User: A tryptophan sits in a loop at the binding site of this target, a DNA polymerase beta domain protein region from Thermaerobacter.

The target sequence is: MQVRVWKIDRGAVLEQVKRWADDLLRRVAEVEAVVLFGSMARGDATAHSDVDLLIVLRQSDLPFHERGRSIPHPPVPVPVELFPYTVAEVETMLREGWGMAVPAARDGLVLAERDGAWKALISG

The starting minibinder, 70 residues long, is: PSKEEIEDFLEQILHYLEKIDKTIIKYAPFFVKEAGEDLGGLLAAFFKELRKVFEQMEETVRNFIEKLRQ

A model of the two together, with the target as the first chain:
Amino acid sequence: MQVRVWKIDRGAVLEQVKRWADDLLRRVAEVEAVVLFGSMARGDATAHSDVDLLIVLRQSDLPFHERGRSIPHPPVPVPVELFPYTVAEVETMLREGWGMAVPAARDGLVLAERDGAWKALISG
Amino acid sequence: PSKEEIEDFLEQILHYLEKIDKTIIKYAPFFVKEAGEDLGGLLAAFFKELRKVFEQMEETVRNFIEKLRQ
């Protein structure tokens, strides 16, 4: 059996996602922050790891399952999963101690944010 | 099987555990909100406990992978 053919170049992936995140903030006014979490953020990624991205939105009139349709994925050779939550939903997750905002606050790496929006949320 | 093959297998297991965990929690806010106050509170407590179980399983697999690398 052949072992993994390639390993993730984490540095290259993160650089690509960082550039994508900066562009996303410039293009989409509702985006307040982009936070990488999960194994890529912790530094223990494997060849099977995803890129997990919390997308903090100022607000959204869309049901959760529709929010991701207008958000293009970063152009990286690793599976990407988007978690598009509003500020209010993130606040609720942090207050109640569950949801994806909790690991994002604990181990996350802020790739881009508007005027310290993420720092304010996790300090709060 | 080689050490690298065993590591790759365990990393795949870890990936699936993380995927199930993330999928459940990605949609949990909808279920808690839609369920109303009484049932929503019960579901929120359930999801909190379920998160702890998955985090434990993930940590167990990570620790074993680390031991294999020693």

How do they meet?

Advisor: The structures are computed, and every effect comes from a model's rating of the predicted interface, not from measurement. The binder's first helix runs from target H48, past the acidic D50, D52 and E81, to F64 and that tryptophan, W98. Its second helix also reaches W98. Each step is compared with the parent sequence, the best design so far.

User: The E4F plus R62D variant and the parent sequence are predicted to bind about equally. True or false?

Advisor: True, about equally. Binder F4 only grazes target R4. In the second helix, D62 removes a positive charge near target R42, while binder K48 loses contact with W98. Neither replacement is kept.

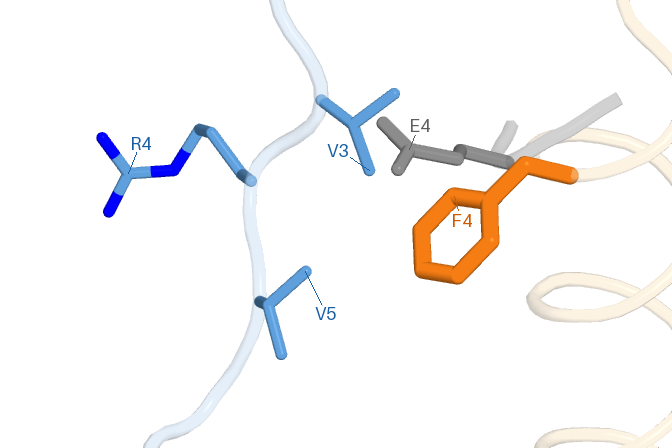
E4F beside target V3, R4 and V5, with the old side chain gray, the new one orange and target residues blue. Here and below, any dashes link polar atoms that lie close in one sampled model; the text follows the consensus of the predictions, so the two can differ.

User: Is predicted binding enhanced by K22R with F30Y?

Advisor: No, diminished. In the parent sequence, K22 forms salt bridges with target D50 and D52, and F30 rests against target F64. The variant cannot be placed reliably, so its contacts are unknown, and neither replacement can be singled out.

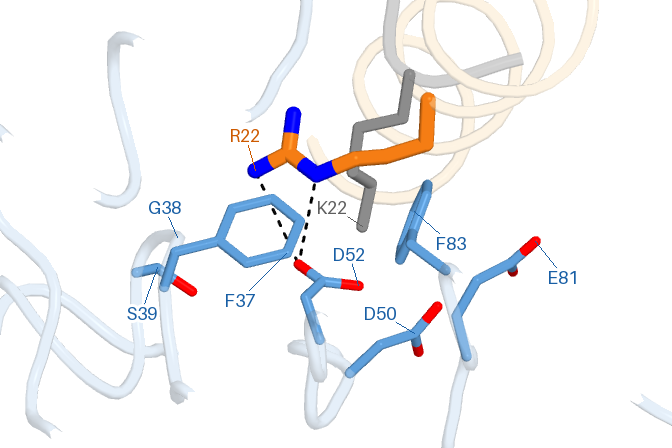
K22R among target D50, D52, E81 and F83.

User: Is the A44S variant expected to bind worse?

Advisor: No, about equally. Neither alanine nor serine at this second-helix position keeps steady contact with the target, and alanine stays.

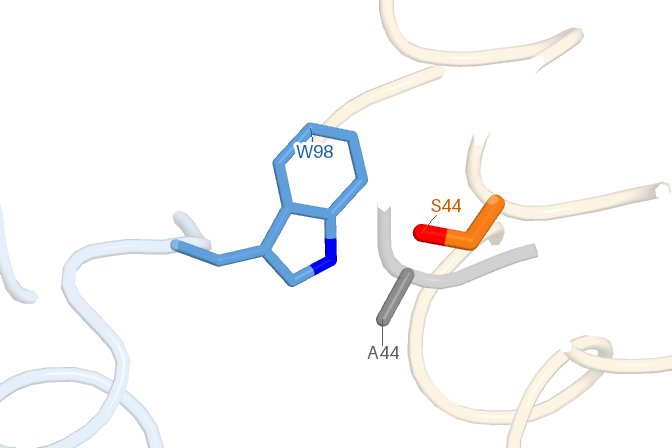
A44S near target W98.

User: Up, down, or flat: how does K22S affect predicted binding?

Advisor: Down. The model gives no dependable arrangement for this variant. A short, neutral serine presumably cannot replace lysine's attraction to target D50 and D52, or its contact with F83 and M100.

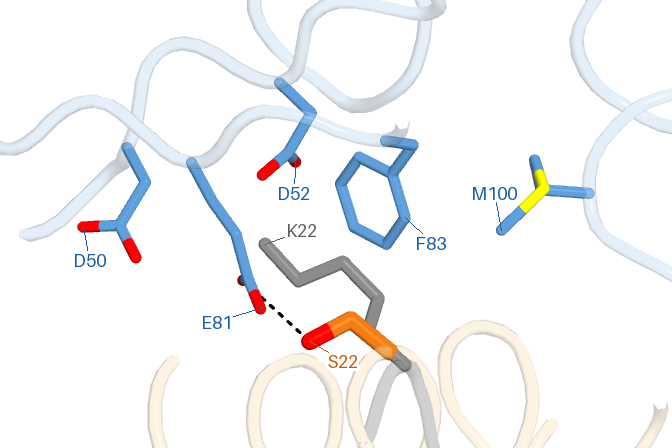
K22S with target D50, D52, E81, F83 and M100.

User: P29I and the parent sequence bind about equally in the model. True or false?

Advisor: False; the variant is predicted to bind better. Proline, late in the first helix, touches only target W98. Isoleucine keeps that contact and reaches target E89, T92 and M93, so its branched hydrocarbon probably fills this surface more fully. Binder A44 also takes over from K48 against W98. P29I joins the parent sequence.

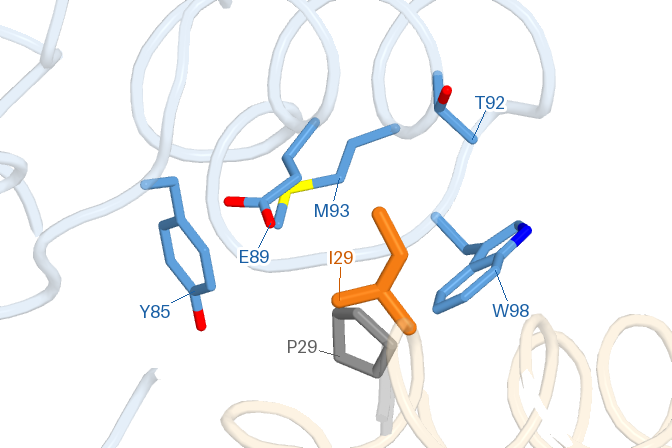
P29I with target Y85, E89, T92, M93 and W98.

User: Does D21E enhance modelled binding?

Advisor: No, it is essentially unaltered. Binder D21 has no lasting partner on the target, and the longer glutamate merely brushes target M100. Aspartate stays.

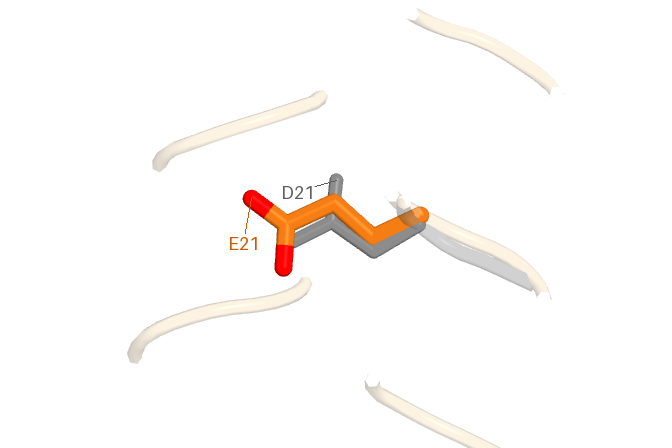
D21E, with no target residue near enough to be drawn.

User: Is K22Q predicted to bind worse?

Advisor: Yes, worse. The lysine now forms salt bridges with target D50, D52 and E81. Glutamine still lies against target F83 and M100, but offers the acids only a hydrogen bond to D52. That suggests the positive charge matters beyond the side chain's reach.

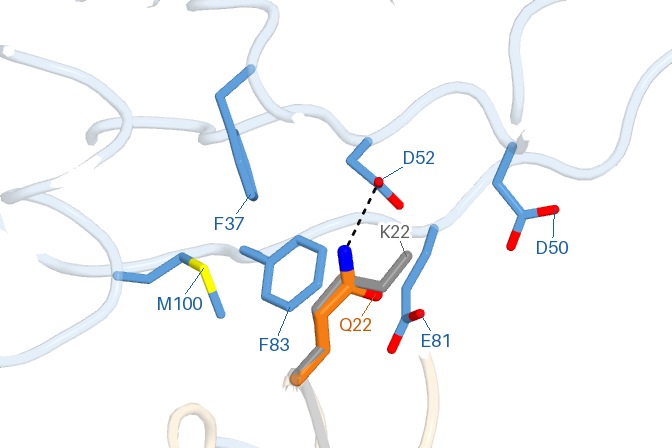
K22Q amid target D50, D52, E81, F83 and M100.

User: Up, down, or flat: what do D8E and I25F together do to computed binding?

Advisor: Up. Binder E8 preserves the hydrogen bond to target H48, and F25 covers target G99 and M100 as isoleucine does. A flat ring may suit the backbone exposed at a glycine. Elsewhere, binder F47 and R51 gain contact with W98, and R62 with target R42, although binder K19 loses its salt bridges and K22 leaves M100. Both replacements carry forward, and this step cannot divide the credit.

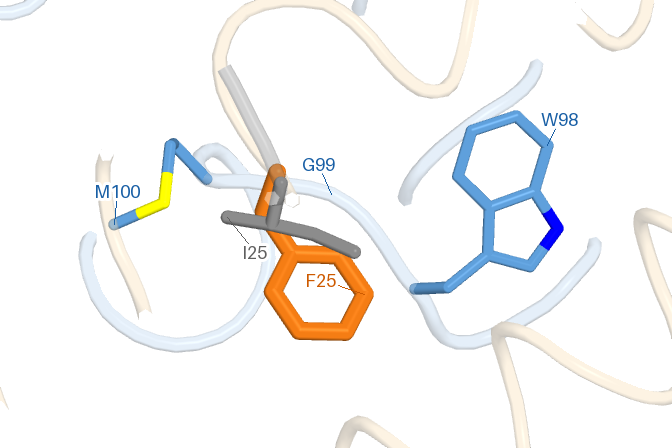
I25F beside target W98, G99 and M100.

User: F30L with A44L matches the parent sequence in predicted binding. True or false?

Advisor: False; it is predicted to bind far worse. Binder F30 lies against target F64, R67, Y85 and E89, whereas leucine retains only F64. Position 44 touches W98 either way, but the contacts around it shift, with binder F25 and K48 arriving and R51 leaving. Losing the broad ring, crowding the tryptophan, or both could be responsible.

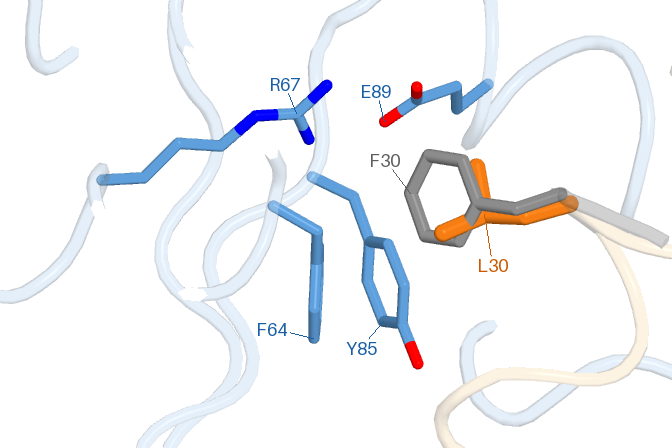
F30L with target F64, R67, Y85 and E89.

User: Is modelled binding enhanced by K33E?

Advisor: No, essentially unaltered. A salt bridge with target E89 gives way to neighboring negative charges, and the contacts do not explain why that costs so little. Lysine stays.

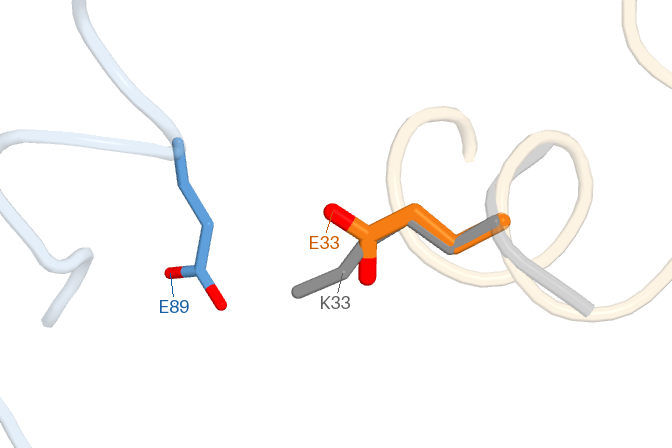
K33E near target E89.

User: Is E11S expected to bind worse?

Advisor: No, about equally. Serine touches target T46 just as glutamate does, so length and charge seem dispensable here. The parent sequence is unchanged.

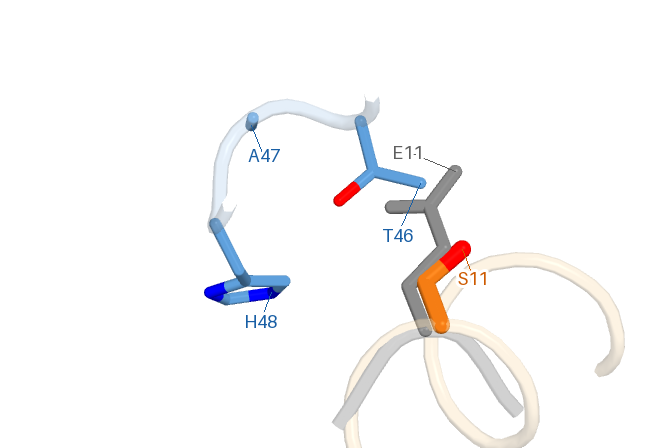
E11S alongside target T46, A47 and H48.

User: Up, down, or flat: where does V32N take predicted binding?

Advisor: Down, by a large margin. Valine sits against target W98, while asparagine makes no stable target contact. A polar amide is costly to withdraw from water and is probably a poor substitute for valine's methyl groups beside the ring.

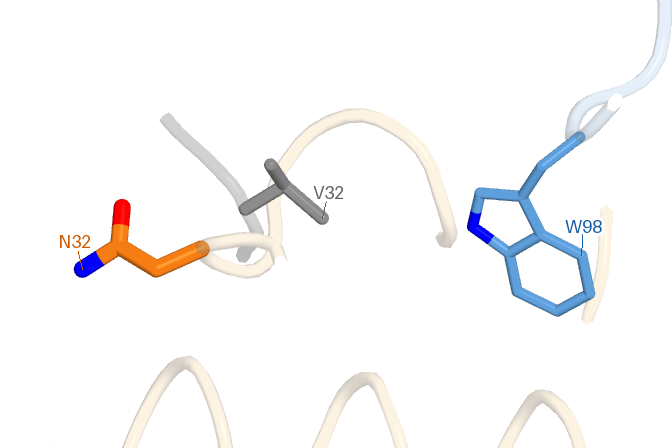
V32N next to target W98.

User: R51Q and the parent sequence are computed to bind about equally. True or false?

Advisor: False; the variant is computed to bind better. This second-helix arginine contacts target W98 and V102. Glutamine keeps W98, trades V102 for G99 and hydrogen bonds to the G99 backbone, while binder K48 returns to W98. The shorter, neutral amide plausibly fits this loop more closely. R51Q enters the parent sequence.

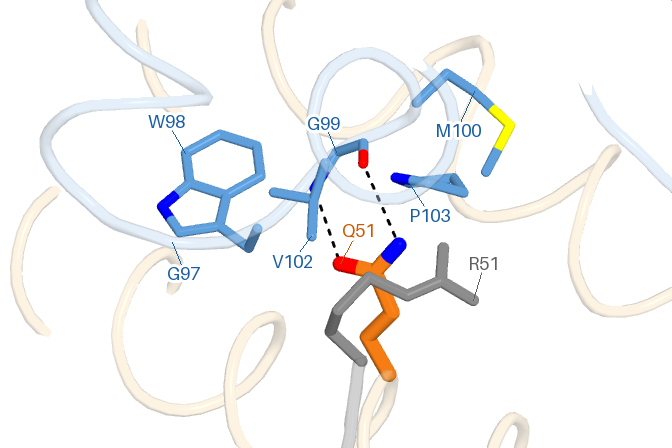
R51Q with target W98, G99 and V102.

User: Do F25E and I29P together enhance predicted binding?

Advisor: No, it is greatly diminished. Binder E25 still touches target M100 and hydrogen bonds to the G99 backbone, but puts a charge in place of a nonpolar ring. Proline keeps target M93 and W98 while losing Y85, E89 and T92. The earlier P29I step suggests that restoring proline contributes to the loss; glutamate's share is unknown.

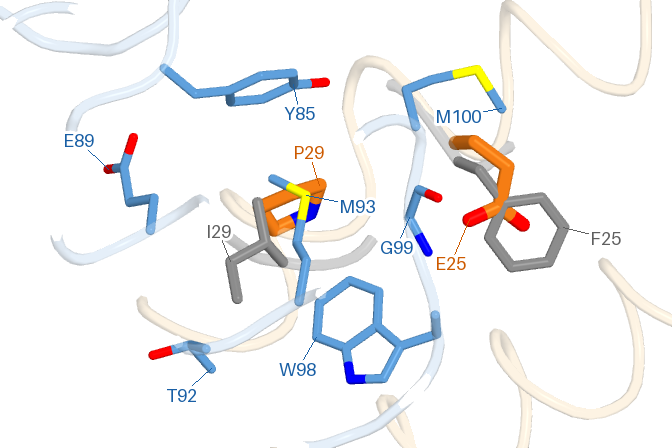
I29P and F25E with target Y85, E89, T92, M93, W98, G99 and M100.

User: Is K22I going to bind worse in the model?

Advisor: Yes, worse. Isoleucine retains contact with target F83 but forfeits the salt bridges to D50, D52 and E81, and binder K26 loses its hydrogen bond to target L82. Binder K19 picks up D50 and E81, apparently without making up for the missing charge at position 22.

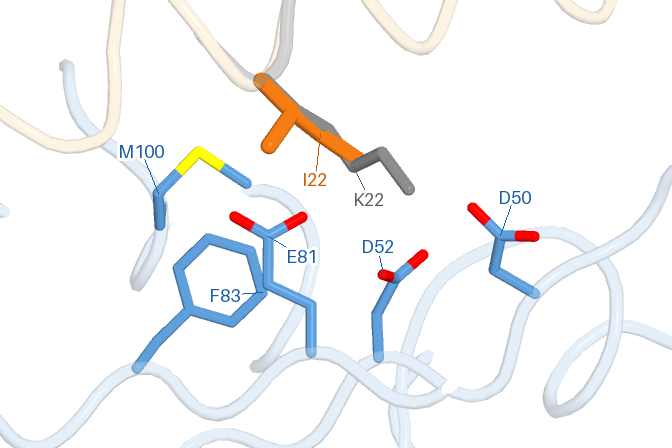
K22I among target D50, D52, E81 and F83.

User: Up, down, or flat: how does E55Q affect expected binding?

Advisor: Flat. The second helix's salt bridge to target R106 becomes a hydrogen bond, which may serve about as well. Glutamate stays.

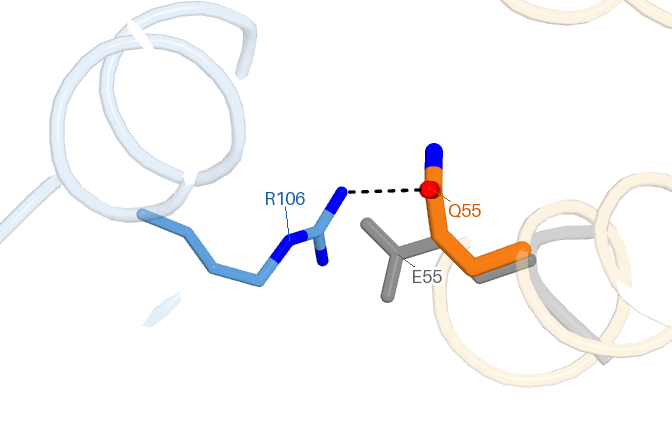
E55Q beside target R106.

User: H15Y and the parent sequence have about equal predicted binding. True or false?

Advisor: True. Tyrosine still leans on target H48, though histidine's hydrogen bond to that residue's backbone disappears, as does binder Q12's contact with it. The replacement is not kept.

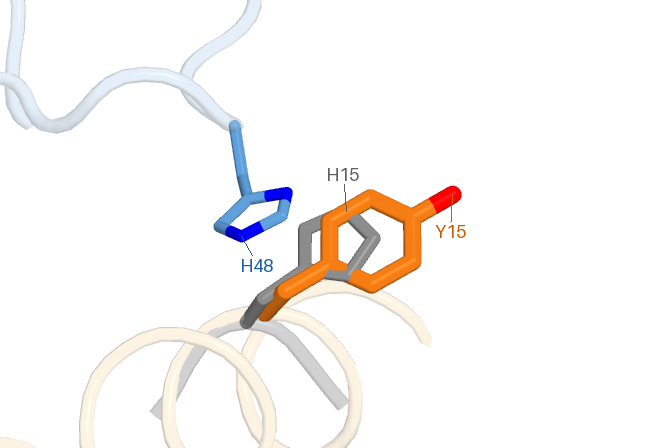
H15Y next to target H48.

User: Is computed binding enhanced by H15T?

Advisor: No, essentially unaltered. Threonine gives up target H48 altogether and only skims T46. Together with the tyrosine step, this suggests that binder H15 contributes little, though it remains in the parent sequence.

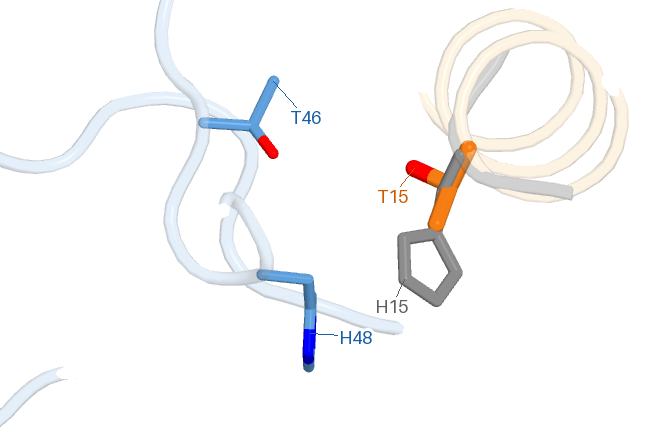
H15T near target T46 and H48.

User: Is K26I predicted to bind worse?

Advisor: Yes, worse. Isoleucine preserves the contacts with target F64 and F83, and the binder backbone still hydrogen bonds to Y85. What disappears is the work of lysine's charged tip: a salt bridge to target E81 and a hydrogen bond to the L82 backbone. Nonpolar contact alone seems not to compensate.

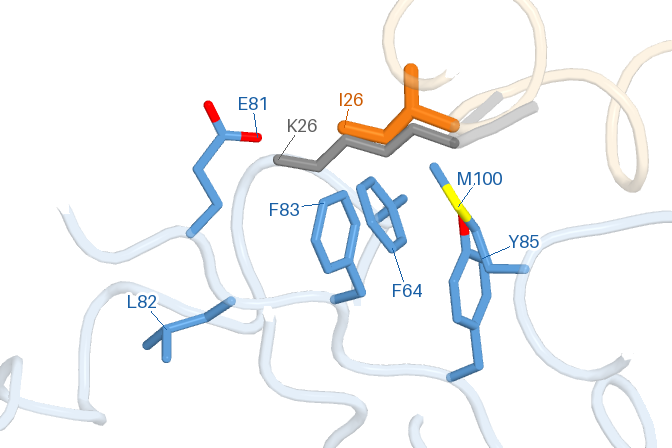
K26I with target F64, E81, L82, F83 and Y85.

User: Which design comes out best overall?

Advisor: The one carrying D8E, I25F, P29I and R51Q. It is predicted to bind far better than the starting design, with a confidently modelled interface.

Its sequence is: PSKEEIEEFLEQILHYLEKIDKTIFKYAIFFVKEAGEDLGGLLAAFFKELQKVFEQMEETVRNFIEKLRQ

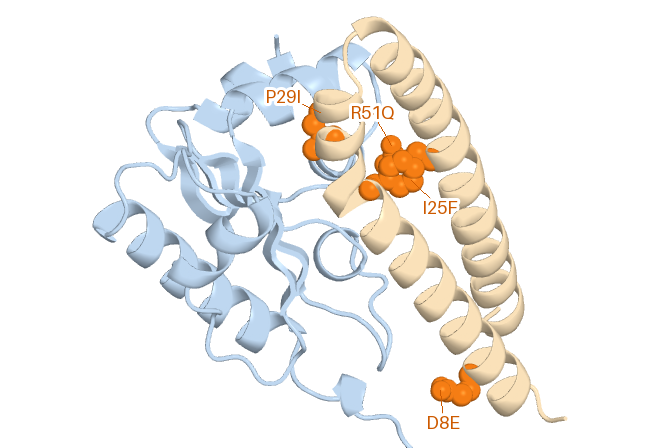
The whole final complex, with the target pale blue, the binder pale orange and side chains that differ from the start as orange spheres.

User: What does this target want from a binder?

Advisor: The predictions favor lysines at binder positions 22 and 26, whose hydrocarbon stems lie against target F83 while their tips reach the acidic patch of D50, D52 and E81. Around target W98 they favor nonpolar side chains, especially isoleucine at 29 and valine at 32, with glutamine at 51 bonding to the loop's backbone. Phenylalanines at 25, over target G99 and M100, and at 30, against F64 and Y85, also appear favorable, though that evidence comes only from paired replacements.

Binder positions 11, 15, 21, 33 and 55 tolerate the replacements tried, so a modelled salt bridge or hydrogen bond does not always matter. The predictions argue against neutral residues at 22 or 26, proline at 29 and a polar amide at 32. They also disfavor K22R combined with F30Y, so even replacements that look conservative deserve caution at the center of this interface.